# Nanobody mutations at the surface of yeast glutaredoxin-5

The starting design was a nanobody that met its target, mitochondrial monothiol glutaredoxin-5 from Saccharomyces cerevisiae, with its CDR loops and part of its framework.

Target sequence: LSTEIRKAIEDAIESAPVVLFMKGTPEFPKCGFSRATIGLLGNQGVDPAKFAAYNVLEDPELREGIKEFSEWPTIPQLYVNKEFIGGCDVITSMARSGELADLLEEAQALVPEEEEETKDR

Starting nanobody: QVQLQESGGGLVQPGGSLRLSCAASGFTVSESVMSWVRQAPGEGREWVSYINWKSGRTYYARSVKGRFTIARDNVKNTLYLLMDSLKSDDTAVYYCARIEDDDDDDDQFIHWGQGTQVTVSS

Predicted structure:
């Protein structure tokens, strides 16, 4: 893993509390595993201001580099607070168990409940 | 060709212990991400644990953390799941799996064993 690619990955992981490396974009996922993962994050209420997605299909060096960096051979890959969490199947299990919600809440990455519009005005 | 053969399941009382084994052939376990996955009747698959190939770093589902230990024996090319403090909720078929990426399509390429039944009841 080159120093240049490692630095780019480290910068990406530090760019937000929740970082997803995926095939495609959140609006236009290119594989079923990436689509499922982005759907799970959305269902949990991830705050868009706390989330960054990186489309590995646009950057072959990143795609191969992230697998070496994480020692994980599949895309998507989720990082929370700079820590590798897992791929689609792990994240799916965490969503079922409530672990994903807890992790995202601990990272302060959920949409604030009290930020509902000021309807009393 | 890749083959995975689980063994070590059985009937055990709550609080008991079991050691599951997964004999691998056709690849080296230390060069793959290896995992244990379980499936209770009528439910989807639940990831239990995995171990990274190079560093051997381990990860566990919250439901088993502190009770289960994943390990590998590179000489025997075998993956283990040591299960302690078993409870009825651990009843499931346990599968050994190898995670492999097929970058040319949408499918995650996972090789599965046949599974071994673990039943926890009084």
């Amino acid at each position: 893993l080159s120093t240049e690619i490692r630095k780019a990955i480290e910068d990406a992981i530090e760019s937000a509390p929740v970082v997803l490396f995926m095939k495609g974009t959140p609006e236009f996922p290119k594989c079923g595993f990436s689509r499922a993962t982005i759907g799970l994050l959305g269902n949990q209420g991830v705050d868009p201001a706390k989330f960054a997605a990186y489309n590995v299909l646009e950057d072959p060096e990143l795609r191969e580099g992230i697998k070496e960096f994480s020692e994980w051979p599949t895309i998507p890959q989720l990082y929370v607070n700079k820590e590798f969490i897992g791929g689609c199947d792990v994240i799916t299990s965490m969503a079922r168990s409530g672990e994903l919600a807890d992790l995202l809440e601990e990272a302060q990455a959920l949409v604030p409940e009290e930020e509902e519009e000021t309807k009393d005005r | 060709q890749v083959q995975l053969q689980e063994s070590g399941g059985g009937l055990v009382q709550p609080g008991g212990s079991l050691r599951l084994s997964c004999a691998a052939s056709g690849f080296t376990v230390s060069e793959s991400v290896m995992s244990w996955v379980r499936q209770a009747p009528g439910e989807g698959r639940e990831w239990v644990s995995y171990i990274n190939w190079k560093s051997g770093r381990t990860y566990y589902a919250r439901s088993v953390k502190g009770r289960f230990t994943i390990a590998r024996d590179n000489v025997k090319n075998t993956l283990y799941l040591l299960m302690d403090s078993l409870k009825s909720d651990d009843t499931a078929v346990y599968y050994c799996a190898r995670i492999e990426d097929d970058d040319d399509d949408d499918d995650q390429f996972i090789h599965w064993g046949q599974g071994t039944q673990v039943t926890v009841s009084s």

Numbering is sequential along each chain and follows no antibody scheme. All structures, and every gain, loss or unchanged result, were computed rather than measured.

Binder Val33, Trp53 and Ile99 gathered around the target loop residues Trp72 and Pro73, while binder Asn52 and Ser55 met the adjacent Glu71. Framework residues Arg45, Trp47 and Arg62 lay along the target's helical stretch from Asp89 to Asp102. The acidic CDR3 reached target Lys23 and Lys67.

## Q108N

Shortening this CDR3 amide side chain raised computed binding. Gln108 had rested against target Phe33 and Thr74, whereas Asn108 made no lasting contact. Elsewhere, binder Asn52 gained a hydrogen bond to the target Ser70 backbone, and binder Ile110 met target Asp89. The benefit may therefore have come from the nanobody settling differently. This variant became the parent sequence.

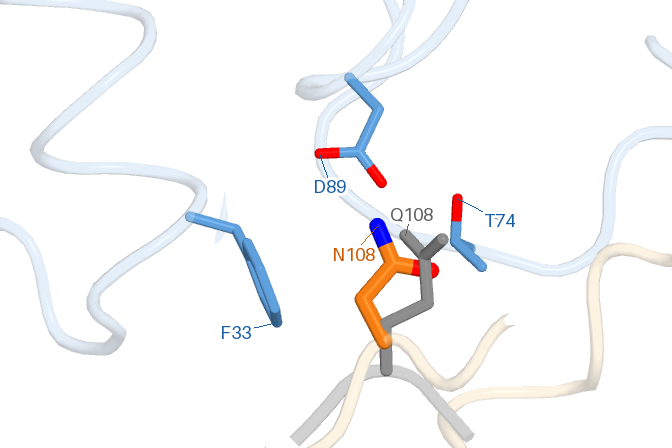
Q108N beside target Phe33, Thr74 and Asp89, with the old side chain gray, the new one orange and target residues blue. These views use one predicted model apiece and draw its polar contacts as dashes; the text goes by what most predictions agree on, which may be fewer bonds.

## Y50I, S55F, I99F and D101I

This variant scored far below the parent sequence, and no reliable complex emerged. In the parent, Tyr50 had lain against target Trp72, Phe84 and Val90 and hydrogen-bonded to the Ile85 backbone. Binder Ser55 had bonded to target Glu71, and binder Asp101 had paired with target Lys67. Hydrophobic side chains cannot supply those polar bonds, and Phe99 added bulk where isoleucine had met target Trp72 and Pro73. Any of these could have contributed.

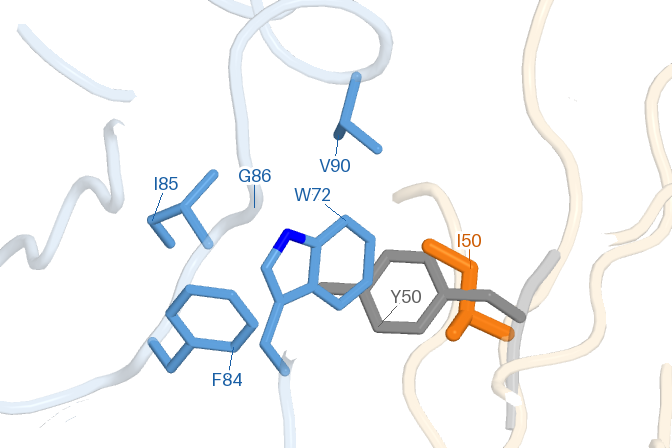
Y50I with target Trp72, Phe84, Ile85, Gly86 and Val90.

## N52R, W53R, I99V and E100A

The calculation strongly favored these mutations, and all were carried forward. In CDR2, Arg52 kept the hydrogen bond to the target Ser70 backbone and shifted its packing from Glu71 to Trp72 and Phe84. Binder Arg53 stayed against target Glu71 and Pro73. In CDR3, Val99 retained target Pro73 but left Trp72, and binder position 100 remained peripheral.

Arginine can lie along aromatic rings while donating hydrogen bonds, and added positive charge plausibly suited target Glu71. The individual contributions were not separated.

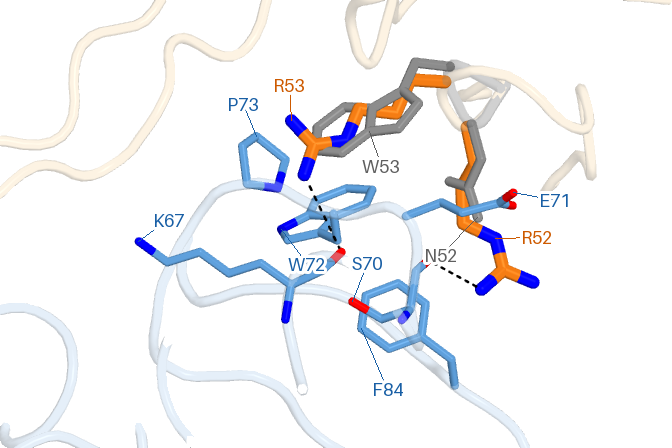
W53R and N52R among target Lys67, Ser70, Glu71, Trp72, Pro73 and Phe84.

## R52S, R53W, A100E and N108Q

Computed binding went down with this set. Binder Ser52 bonded to target Glu71 but lacked arginine's reach to Ser70, Trp72 and Phe84. The other mutations restored starting residues: Trp53 regained target Trp72, Glu100 stayed marginal, and Gln108 touched target Phe33, Thr74 and Cys88 and bonded to the Ile75 backbone. These gains apparently did not offset the lost arginines or the more negative charge.

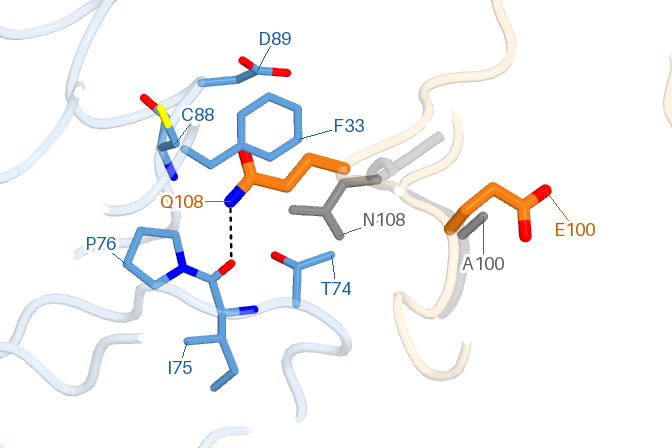
N108Q and A100E with target Phe33, Thr74, Ile75, Pro76, Cys88 and Asp89.

## D103E, D104E, D106G and N108E

This CDR3 variant scored level with the parent sequence, which was retained. Unlike the shorter aspartate, Glu103 formed salt bridges with target Lys23, Arg63 and Lys67. Asn108 had by now settled against target Phe33, and its glutamate replacement instead bonded to target Trp72, Thr74 and the Cys88 and Asp89 backbone. The new carboxylates also approached target Glu64 and Asp89, so repulsion may have cancelled the benefit. Binder positions 104 and 106 had little contact before or after.

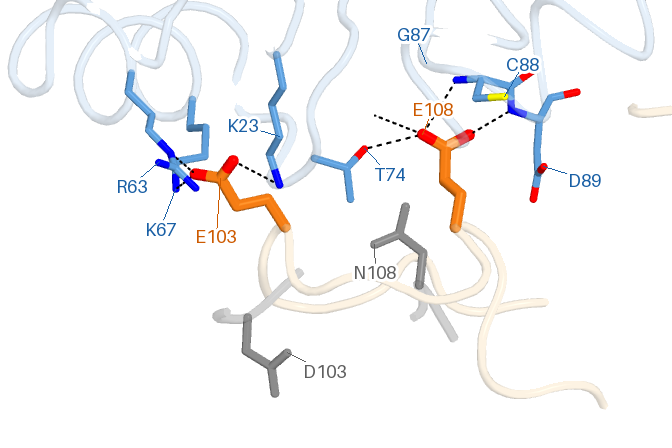
D103E and N108E, with the old binder overlaid on the new pose, near target Lys23, Arg63, Lys67, Thr74, Gly87, Cys88 and Asp89.

## K54G and D101E

Together, these mutations were expected to reduce affinity. In both parent and variant, binder position 54 only grazed target Glu71, and position 101 only grazed target Pro73. Binder Val33 lost its contact with that proline, while binder Asp106 and Asp107 gained packing. The contacts did not clearly explain the decline.

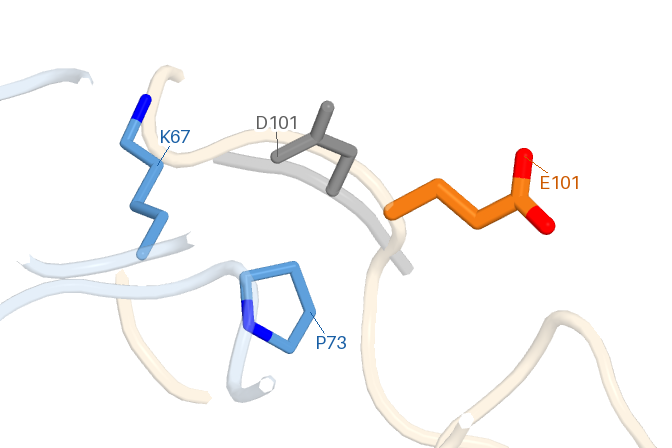
D101E near target Lys67 and Pro73.

## R53A, S55Q, V99W and D106Q

Computed binding fell sharply. Binder Ala53 gave up arginine's packing against target Glu71 and Pro73, and binder Gln55 touched Glu71 without serine's hydrogen bond. In CDR3, Trp99 met target Trp72, Thr74 and Asp89 in place of Pro73, while Gln106 remained at the margin. A looser hold on the target's Glu71–Pro73 loop was a plausible cause.

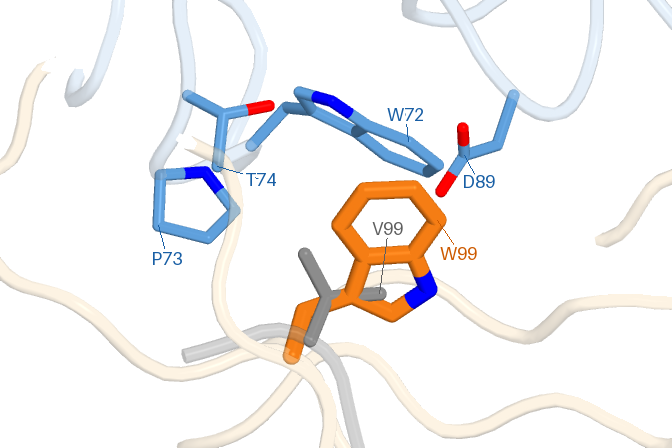
V99W with target Trp72, Pro73, Thr74 and Asp89.

## R52F, R53G, V99I and D106W

The calculation heavily disfavored this variant and could not place it on the target with confidence. Phenylalanine at binder position 52 lacked arginine's hydrogen-bonding group, and glycine at 53 removed the side chain that had covered target Glu71 and Pro73. These losses seemed likelier causes than restoring the original Ile99, although the bulky Trp106 in CDR3 could also have interfered.

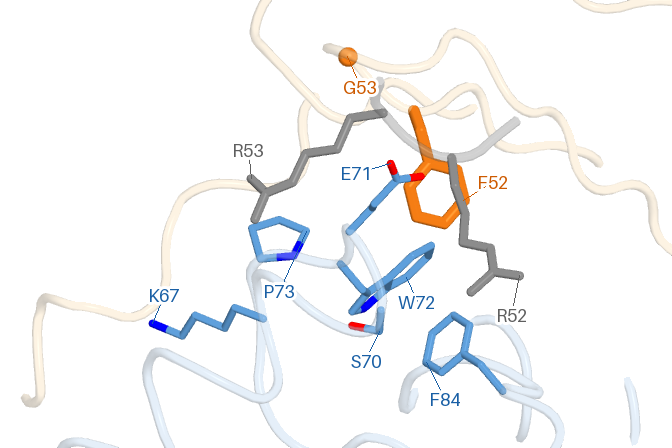
R52F and R53G with target Lys67, Ser70, Glu71, Trp72, Pro73 and Phe84.

## K54G and N108P

This pair scored above the parent sequence and was carried forward. Binder Gly54 stayed peripheral, while Pro108 kept the contact with target Phe33 and added Thr74. Binder Asp106, previously marginal, now formed salt bridges with target Arg63 and Lys67. Proline restricts the backbone and may have steered CDR3 toward this basic patch. K54G had also appeared in a disfavored variant, but neither mutation was tested alone.

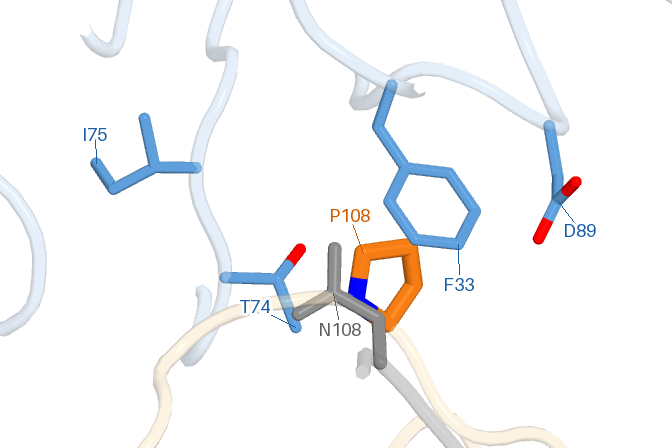
N108P beside target Phe33, Thr74, Ile75 and Asp89.

## D101E and D106G

These mutations lowered computed binding. In the new parent sequence, Asp106 had paired with target Lys23, Arg63 and Lys67 and shared a backbone hydrogen bond with Ile75. Gly106 only skimmed the surface, and binder Asp107 also lost its salt bridge to target Lys23. Binder position 101 remained marginal, which pointed to the missing Asp106 carboxylate as the likelier cause.

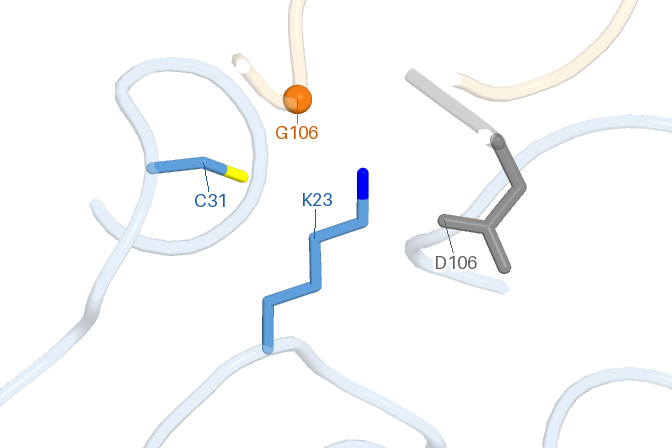
D106G near target Lys23 and Cys31, with the old binder superposed on the new pose.

## V33Y and D106N

A large drop in affinity was predicted for this pair, with no dependable binding geometry. Val33 in CDR1 had sat against target Trp72, where tyrosine may have been too large. Asparagine at binder position 106 preserved aspartate's shape but removed the charge that matched the basic patch. The two effects could not be distinguished.

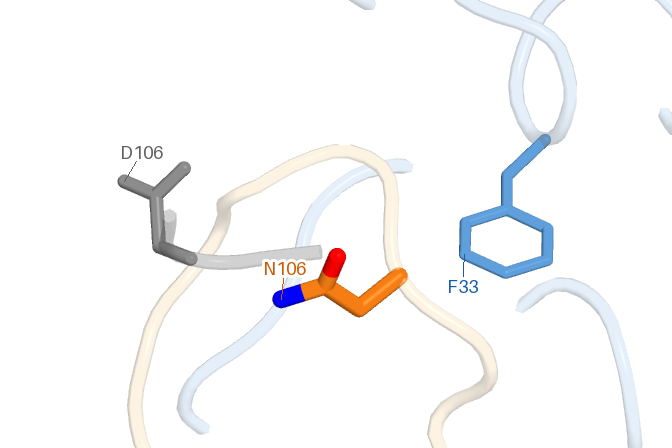
D106N and target Phe33, with the old binder overlaid on the new pose.

## D101E, D104E, D105T and D106G

The variant scored below the parent sequence. Binder Glu104 gained a salt bridge to target Arg63, and binder Glu101 stayed at the edge. However, Thr105 lost aspartate's pairing with target Lys23, and Gly106 lost its hold on the basic patch. An acid elsewhere in CDR3 apparently could not make up for those removed.

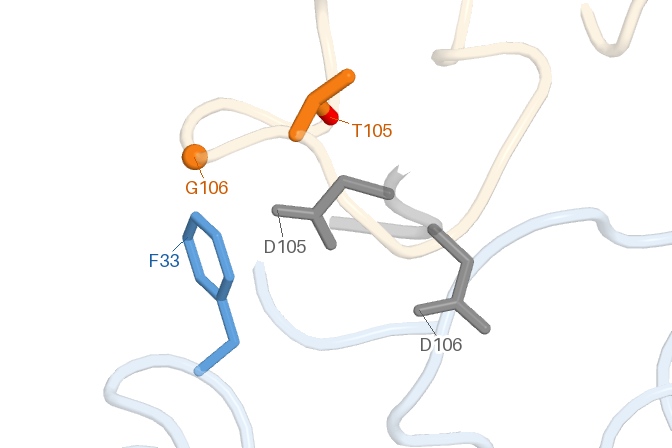
D106G and D105T with target Phe33, the old binder superposed on the new pose.

## D106G

On its own, D106G was disfavored by the calculation. Glycine made a backbone hydrogen bond to target Lys23, but aspartate's salt bridges disappeared, as did the one from binder Asp107. This isolated the value of Asp106 in this parent. D106G had been part of a neutral set when position 106 was peripheral, suggesting that its cost depended on how CDR3 sat.

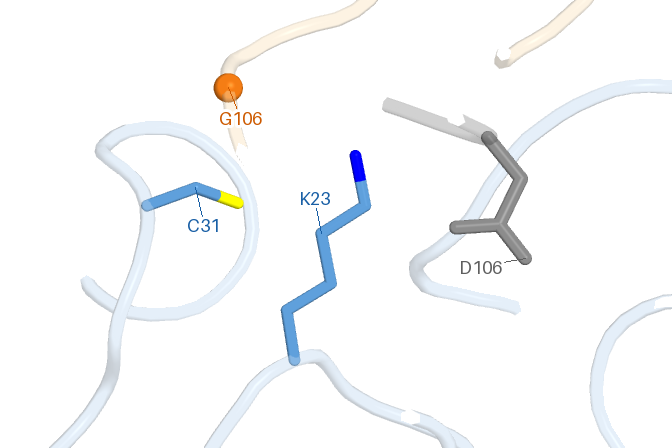
D106G alone with target Lys23 and Cys31, the old binder overlaid on the new pose.

## V33F, R52S, S55K and Y59Q

Computed binding went down steeply, and the variant's placement was uncertain. The mutations enlarged binder Val33 beside target Trp72 and shortened binder Arg52, which had spanned target Ser70 to Trp72 and reached Phe84. They also replaced Ser55 and Tyr59, the binder's hydrogen-bond partners for target Glu71 and Glu99. Crowding and lost bonds may both have mattered.

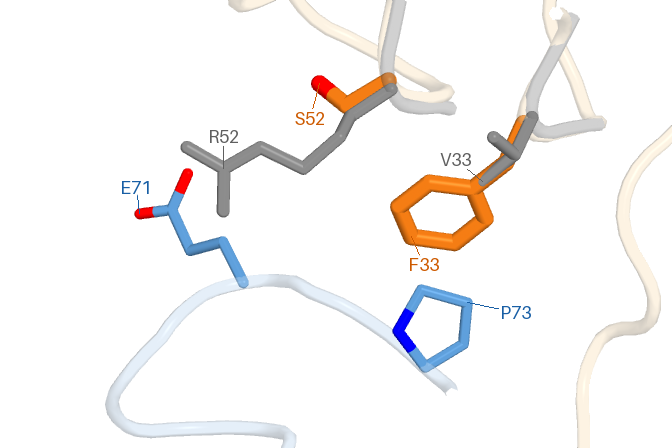
R52S and V33F near target Glu71 and Pro73, with the old binder superposed on the new pose.

## N52R, W53R, K54G, I99V, E100A and Q108P combined

The best design was the variant that introduced K54G and N108P. It carried these six differences from the start, scored far above it, and had a confidently predicted interface.

Final nanobody: QVQLQESGGGLVQPGGSLRLSCAASGFTVSESVMSWVRQAPGEGREWVSYIRRGSGRTYYARSVKGRFTIARDNVKNTLYLLMDSLKSDDTAVYYCARVADDDDDDDPFIHWGQGTQVTVSS

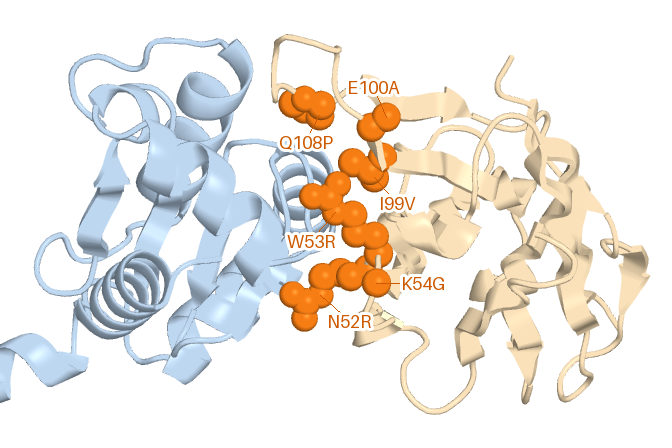
The final complex, with the target pale blue, the binder pale orange and side chains that differ from the start as orange spheres.

The predictions favored a close fit around the target's Ser70–Pro73 segment. On the binder, this meant compact hydrophobic residues at 33 and 99, tyrosine at 50, arginines at 52 and 53, and a small hydrogen-bonding serine at 55. Binder Arg45, Trp47 and Arg62, never varied, held the target's helical face along with Tyr59.

In CDR3, the calculations preferred proline at 108 against target Phe33 and Thr74, and aspartate at 106 facing target Lys23, Arg63 and Lys67, flanked by binder Asp105 and Asp107. They disfavored variants that put aromatic residues at binder positions 33 or 99, removed the CDR2 arginines or Ser55, or neutralized Asp106 once it was engaged. Most of these preferences came from combined mutations, with Asp106 the best supported individually.